A nanobody against an Altarchaeum HMA domain-containing protein

Our target is an HMA domain-containing protein from Altarchaeum, possibly just one domain of it: MSGFEDLAKQYEKTVEILKSSQTKIDVVGEESVDGVVCYKVNVVPDAEKLKEQISKNSTVPGIETINVSSYTVYVDKATNFIKKEDANFDIDISVQGMKMKINRQMKFVYNGINKQIDIQLPEGAKNATPMTEVNQVYL

Our starting nanobody, numbered sequentially along the chain, is this: EVQLVESGGGVVQPGGSLRLSCVASRITVEDEIMAWYRQTPGNQRDWLATIYPRDTTLYADSVKGRFTVSRDNAKNTVYLQMNSLRPEDTALYYCRDVFNNYWGQGTLVTVSS

The two are predicted to dock like this:
């Protein structure tokens, strides 16, 4: 599994979520991520879009509900690129009448991803400048 | 990094049996949703069986009654017991950690007369 290609695909999935009209975005402050000043953004994602993305290339029987307990995105203030995301999911599964809940945390840090998000942030975030260099991401 | 290593594949006559093993590292299979898939050339991977935490299992109709998924938590290993094998079961068999989306490299099963 190529780390760069997988991270780029994840970035595109995240941008798709952030662009959805059903996703709620709240800029809650600023924070430095690896020396980069970022907007800290709390996200309530479009639940149907998220479920679609999780099941698109998956044959996981029994998934009933995917609940996001927290979802934070860190947006580079200078470029408007996503620098980091940190999400916690509760996944409800029903199999043969048995119900279970599984918690998962997902964290992604993006370096060298050269894609501008086209989302109006509540606190006046500005469009990114022209493209920056792309660096290979190592896992 | 998570690694899943399948083994136990081989050549067997129709009606025979094989047990595949999937040894995991850097995850605890007891806590994961683990699954088996198979793939023939030119086709998508077909889901076969899933084992959930607390050993709940689910099977595709094509293998129900012939295949059994299980695990040995002390060995951090998931098994697929395959009985009553048919030529149509010839495929590359994969173990998967479903939510973390890790795949093994596969083990080849050939069922030939």
């Amino acid at each position: 599994m190529s780390g760069f290609e997988d991270l780029a695909k994840q970035y595109e999935k995240t941008v798709e979520i952030l662009k959805s009209s059903q996703t709620k975005i709240d800029v809650v402050g600023e924070e430095s991520v690896d020396g980069v000043v970022c907007y800290k953004v709390n996200v309530v994602p479009d639940a149907e879009k998220l479920k679609e993305q999780i099941s698109k290339n998956s044959t996981v029987p029994g998934i009933e509900t995917i609940n996001v307990s927290s979802y934070t995105v860190y947006v580079d203030k200078a470029t408007n690129f996503i620098k980091k995301e940190d999400a916690n999911f509760d996944i409800d599964i029903s199999v043969q009448g048995m119900k279970m809940k599984i918690n998962r945390q997902m964290k992604f840090v993006y370096n060298g991803i050269n894609k501008q998000i086209d989302i109006q942030l509540p606190e006046g975030a500005k469009n990114a400048t022209p493209m920056t260099e792309v660096n290979q991401v190592y896992l | 990094e998570v690694q899943l290593v399948e083994s136990g594949g081989g050549v067997v006559q129709p009606g025979g049996s094989l047990r595949l093993s999937c040894v995991a590292s850097r995850i605890t299979v007891e806590d994961e949703i683990m699954a088996w898939y198979r793939q023939t050339p030119g086709n998508q991977r077909d889901w076969l069986a899933t084992i959930y935490p607390r050993d709940t299992t689910l099977y595709a109709d094509s293998v129900k009654g012939r295949f059994t998924v299980s695990r040995d938590n002390a060995k951090n290993t998931v098994y697929l017991q395959m009985n009553s094998l048919r030529p149509e079961d010839t495929a590359l068999y994969y173990c998967r950690d479903v939510f973390n989306n890790y795949w093994g490299q596969g083990t080849l099963v050939t069922v030939s007369s």

Every structure and binding outcome here is a computer prediction, and none has been measured.

Applied to the starting design, which is our current lead, R96G is predicted to disfavor binding. This CDR3 arginine only grazes target loop residues N57, S58 and T59, yet with glycine the model finds no convincing way to dock the binder. Such light contact doesn't explain the loss, though glycine's flexibility may loosen CDR3.

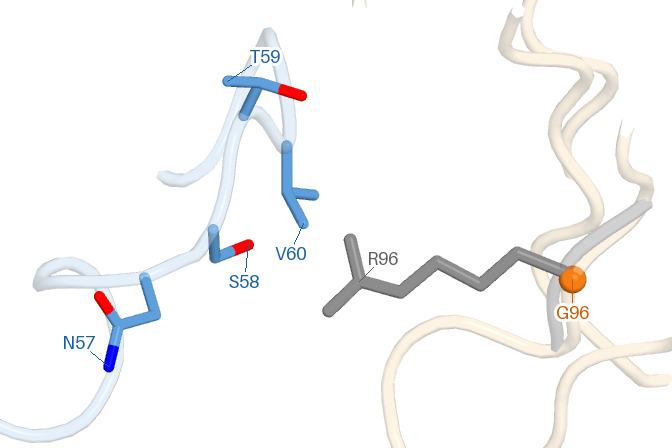
R96G laid onto the earlier pose near target N57, S58 and T59, with the old side chain gray, the new one orange and target residues blue. Dashes in these pictures mark polar contacts in a single prediction; some don't hold up in repeat predictions, and the text doesn't count them.

If you make Y52R in this binder, predicted binding goes down. In CDR2, the tyrosine hydrogen-bonds to the backbone of target P61 and rests against target I93 and V95. The arginine mutant has no reliable pose, plausibly because a flexible, charged side chain suits those greasy neighbors poorly.

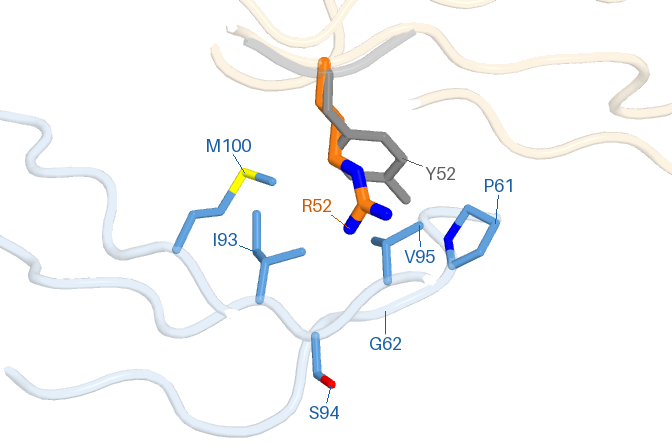
Y52R laid onto the earlier pose near target P61, I93 and V95.

So here's the deal with Y52K: it is predicted to bind worse. Lysine also leaves the docking uncertain. Like arginine, it can donate a hydrogen bond, so I infer that the site also wants tyrosine's shape and ring surface. We keep the starting design.

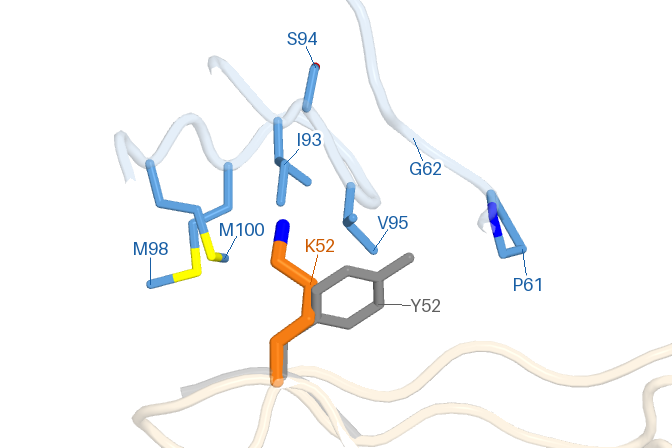
Y52K laid onto the earlier pose near target P61, I93 and V95.

With N101I, binder and target are predicted to associate far more readily. The CDR3 asparagine has no lasting contact, whereas isoleucine settles against L7 and Q10 on a target helix and F108 on a strand. It seems to cover a largely hydrophobic patch that was going unused.

Elsewhere, binder Y102 reaches target L7, binder F99 reaches target R104, and binder W47 meets target T59. Hydrogen bonds from binder D31 to target R104 and from binder Y37 to target T59 drop out. This mutant becomes the current lead.

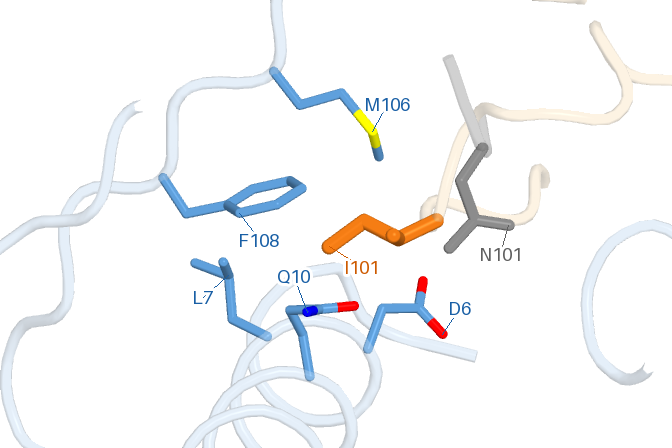
N101I, with the old binder laid onto the new pose, near target L7, Q10 and F108.

Applied to the current lead, L58Y/R96M strongly disfavors predicted binding. In the lead, CDR2's L58 lies against target P61, V95 and Q96, and binder R96 now hydrogen-bonds to the backbone of target N57. The mutant can't be placed with confidence. Tyrosine may crowd its site, and methionine can't supply that side-chain bond, but we can't divide the blame.

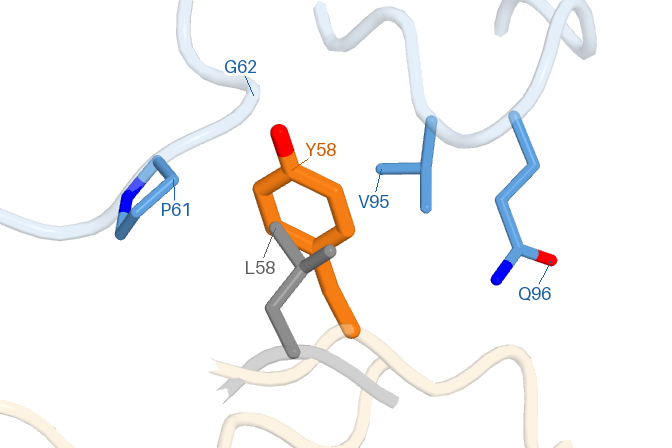
L58Y near target P61, V95 and Q96.

If you make Y52W/F99Y, predicted binding goes down sharply. Binder Y52 has been bonding to the target's P61 backbone and touching its V95 and M100, while F99 in CDR3 sits against target I54, I91 and R104. No dependable pose emerges for the mutant. Both residues stay aromatic, so perhaps exact fit matters, though either mutation could be responsible.

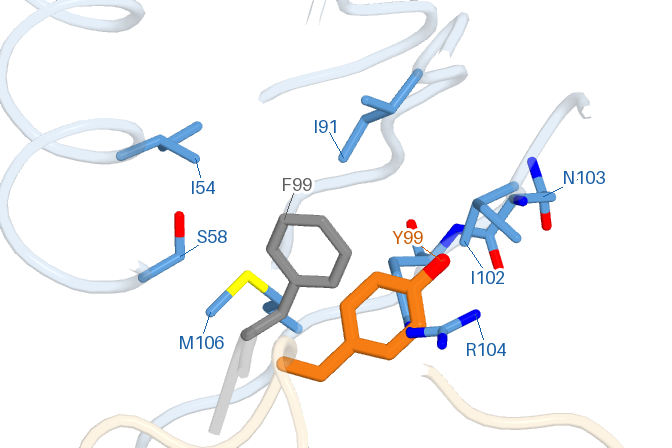
F99Y laid onto the earlier pose near target I54, I91 and R104.

Here's the deal with I33R: it is expected to bind much worse. This CDR1 isoleucine leans on I102 in a target strand, and with arginine the docking becomes unreliable. The likely trouble is a charge pressed against a hydrophobic surface.

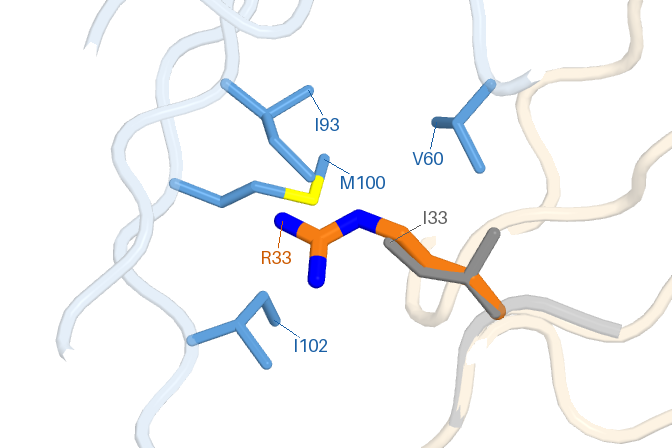
I33R laid onto the earlier pose near target I93 and I102.

The P53F mutant is predicted to associate with the target more readily than the current lead. In CDR2, proline touches target M100, and phenylalanine spans both M100 and I102. Binder I33 gives up its contact with target I102, while the backbone of binder D31 regains its hydrogen bond to target R104. The broader ring probably covers this hydrophobic strand better. We carry P53F forward alongside N101I.

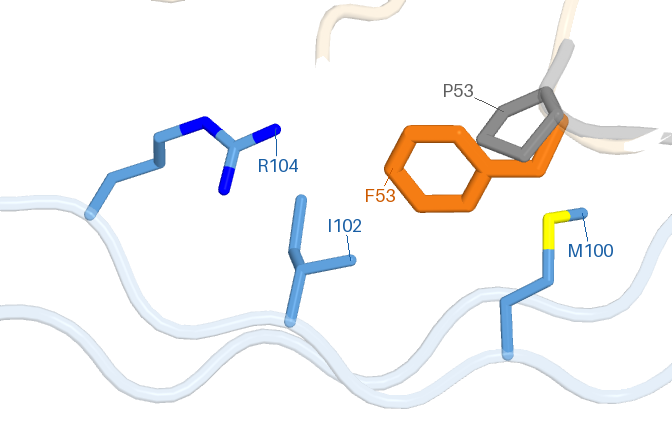
P53F near target M100, I102 and R104.

Applied to the current lead, I33F/T56L is predicted to favor binding. Binder I33 by now only skims target I93 and I102, and phenylalanine makes real contact with both. Likewise, T56 in CDR2 just brushes target V95, Q96 and M98, and leucine nestles against them. Binder Y52 loses touch with target I93.

Both mutations appear to fill gaps with larger nonpolar side chains, but they arrive together, so neither gets individual credit. Both join the current lead.

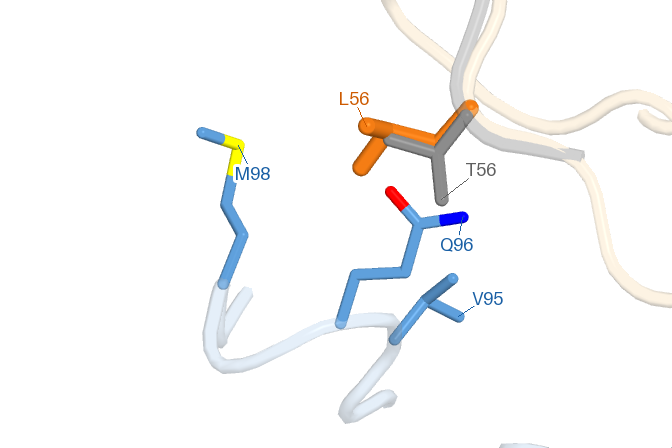
T56L near target V95, Q96 and M98.

If you make I101Y in this binder, predicted binding falls steeply. Isoleucine is tucked against target D6, L7, Q10 and F108. Tyrosine keeps F108 and picks up target M106, but lets go of the helix. My reading is that a compact aliphatic side chain fits between helix and strand in a way that a long ring can't.

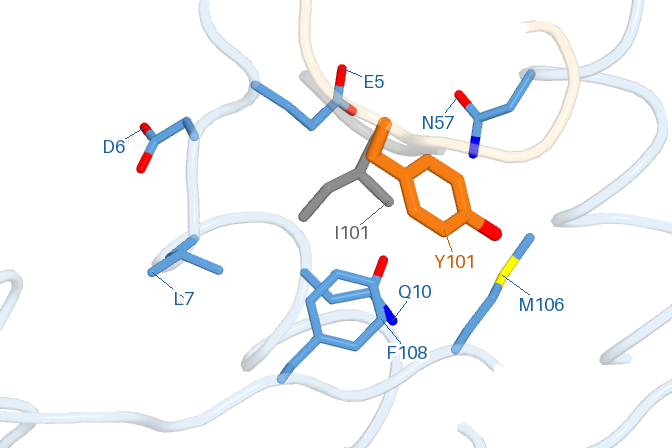
I101Y near target D6, L7, Q10, M106 and F108.

Now the deal with R96N: it is modelled to bind much worse. Arginine's hydrogen bond to the backbone of target N57 goes, and asparagine finds no steady partner, probably because it is too short. Binder W47 gains target T59, but binder D31, R54 and L56 lose their contacts with target R104, M98 and V95, respectively. So the effects reach well beyond the mutated residue.

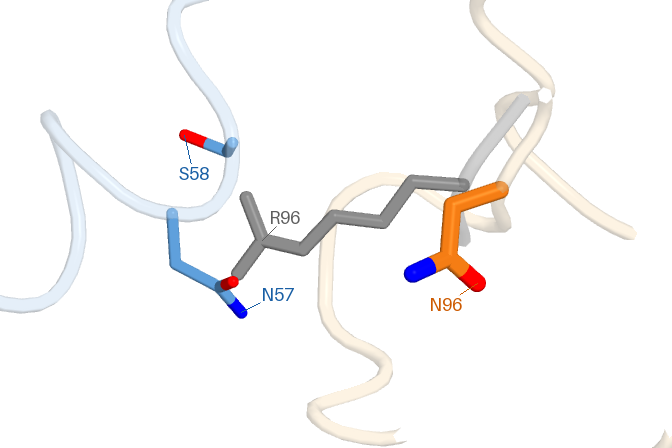
R96N near target N57 and S58.

With F99L/I101N, the two proteins are predicted to associate far less readily. Binder F99 contacts target I63, I91, I102 and R104, and leucine keeps only I91 and R104. Asparagine at binder position 101 trades the helix and F108 for target N57.

The whole pose shifts: binder F33 meets target I63, binder Y37 leaves target S58, and binder R54 leaves target M98. The loss fits our earlier comparison of asparagine with isoleucine, although leucine may contribute too.

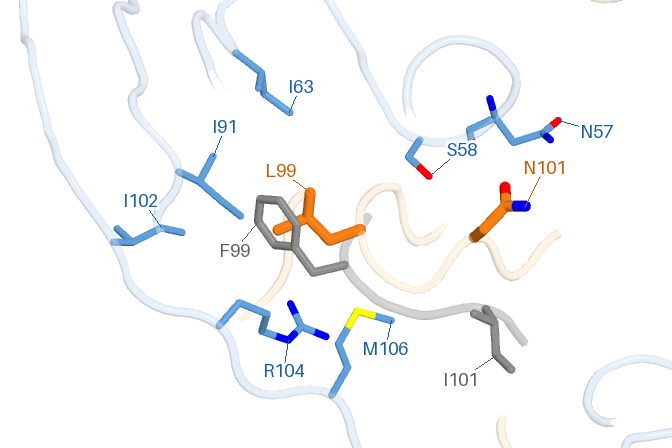
F99L/I101N near target N57, I63, I91, I102 and R104.

Applied to the current lead, F99I strongly disfavors binding in the prediction. Isoleucine preserves the contacts with target I91, I102 and R104, but misses target I63. Here position 99 changes alone, and being hydrophobic is evidently not enough. The phenyl ring probably has the reach and flatness to join that target loop to the strands.

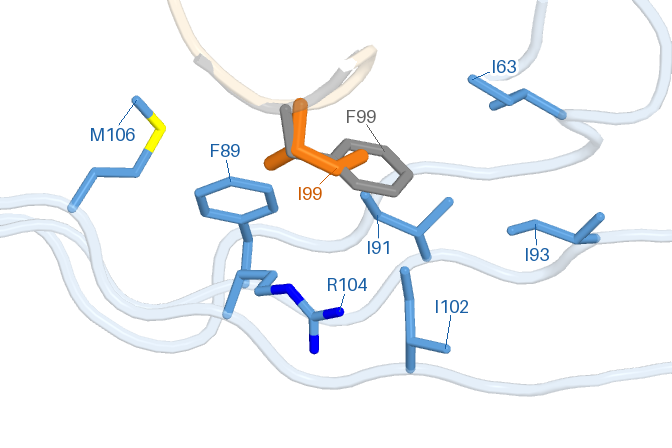
F99I near target I63, I91, I102 and R104.

If you make Y52H/I101P, expected binding goes down a long way. The lead uses Y52 to engage target P61 and V95, and I101 to engage the helix and F108. The model can't settle on a pose for the mutant. Histidine is shorter and more polar than tyrosine, and proline constrains the backbone, so either could do harm.

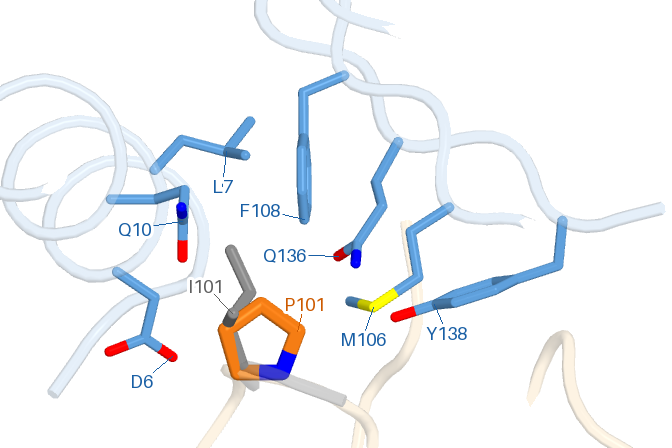
I101P laid onto the earlier pose near target D6, L7, Q10 and F108.

So here's the deal with D31W: it is predicted to bind much worse. This CDR1 residue hydrogen-bonds to target R104 through its backbone, and tryptophan keeps that bond while adding no contact. Binder R54 does lose target M98, but the contacts don't really explain so large a drop. Removing a negative charge near the target's arginine is one possibility.

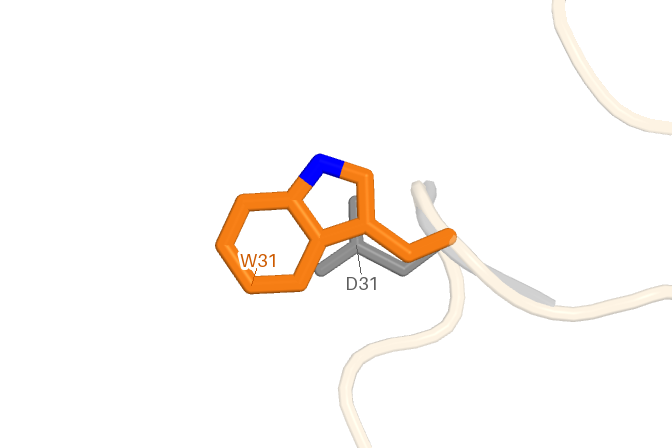
D31W, with no target residue close enough to be drawn.

The A35T/F99Q mutant is predicted to associate far less readily than the current lead. A35 in CDR1 is only just within reach of target V60, while binder F99 fills its site among target I63, I91, I102 and R104. The mutant yields no trustworthy pose. Polar glutamine seems a poor substitute for that ring, but threonine's part is unknown.

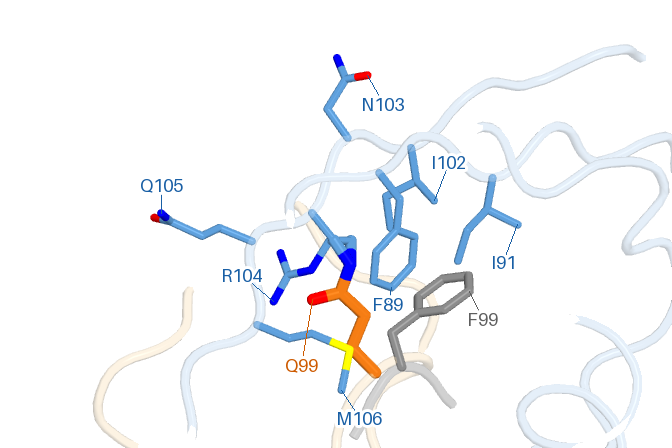
F99Q laid onto the earlier pose near target I91, I102 and R104.

Applied to the current lead, R54Y/T57R is predicted to disfavor binding. In CDR2, R54 lies along target M98, and tyrosine extends that contact to target M100. Binder F33 also gains target M100, and binder L58 gains target Q96. But the backbone hydrogen bond from binder T57 to target Q96 disappears, and the new arginine hardly reaches that residue. The lost bond may outweigh the added packing, though we can't separate the two mutations.

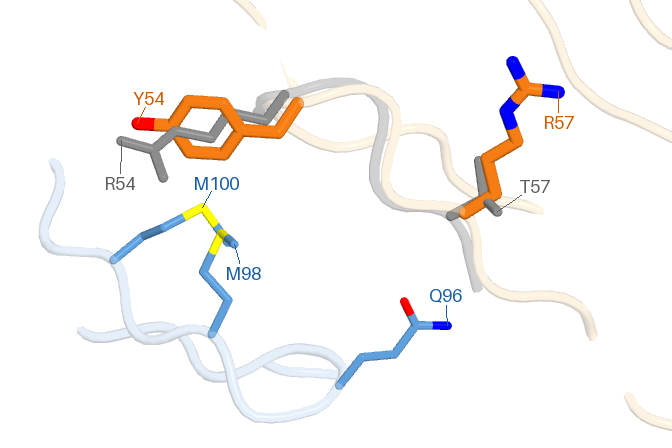
R54Y/T57R near target Q96, M98 and M100.

If you make R96Y, predicted binding drops sharply. Arginine's bond to the backbone of target N57 gives way to a tyrosine that touches target S58 and bonds to its backbone. Binder Y37 switches from that backbone to target T59's, binder W47 loses target V60, and binder F99 loses target I63. The ring seems to win its new bond at the expense of its neighbors' grip on the loop.

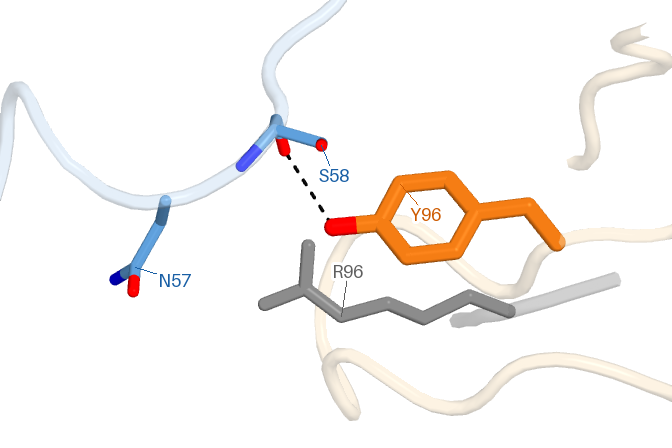
R96Y near target N57 and S58.

That leaves I33F/P53F/T56L/N101I as the best design overall, with a confidently modelled interface and far better predicted binding than the start: EVQLVESGGGVVQPGGSLRLSCVASRITVEDEFMAWYRQTPGNQRDWLATIYFRDLTLYADSVKGRFTVSRDNAKNTVYLQMNSLRPEDTALYYCRDVFNIYWGQGTLVTVSS

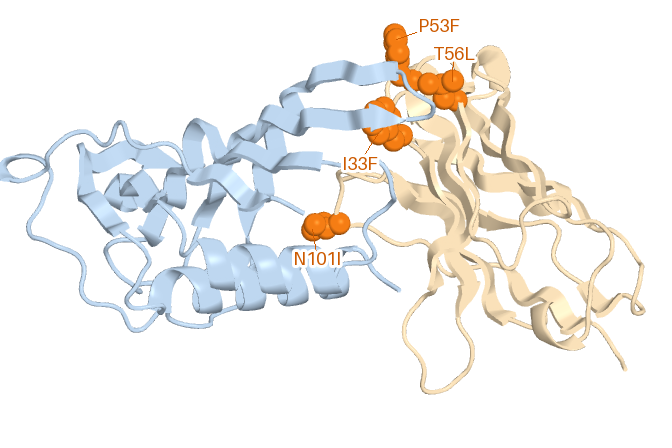
The whole final complex, with the target pale blue, the binder pale orange and the side chains that differ from the start as orange spheres.

So what does this target want? The predictions favor covering its hydrophobic surface with side chains of the right shape. In CDR3, that means isoleucine at 101, the biggest single gain, against the target's helix and F108, and phenylalanine at 99 against target I63, I91, I102 and R104. Next door, binder Y102 and W103 also meet the helix.

Across the target's strands, the predictions favor phenylalanine at binder position 53 over target M100 and, as a pair, phenylalanine at 33 over target I93 and I102 with leucine at 56 over target V95 and M98.

They also favor keeping the polar anchors: binder Y52 and R96 on the backbone of target P61 and N57, binder D31 beside target R104, and probably binder T57 on target Q96. Binder E32 forms a salt bridge to target R104, and framework Y37 and W47 hold the target's loop from S58 to P61, though none of these is tested by mutation.

What the predictions disfavor is positive charge at binder position 33 or 52, tryptophan at 31, isoleucine at 99, tyrosine or asparagine at 101, and every replacement tried for R96. Extra bulk helps in these models where it appears to fill a hydrophobic gap, and a new contact is no bargain if it unsettles the ones already there.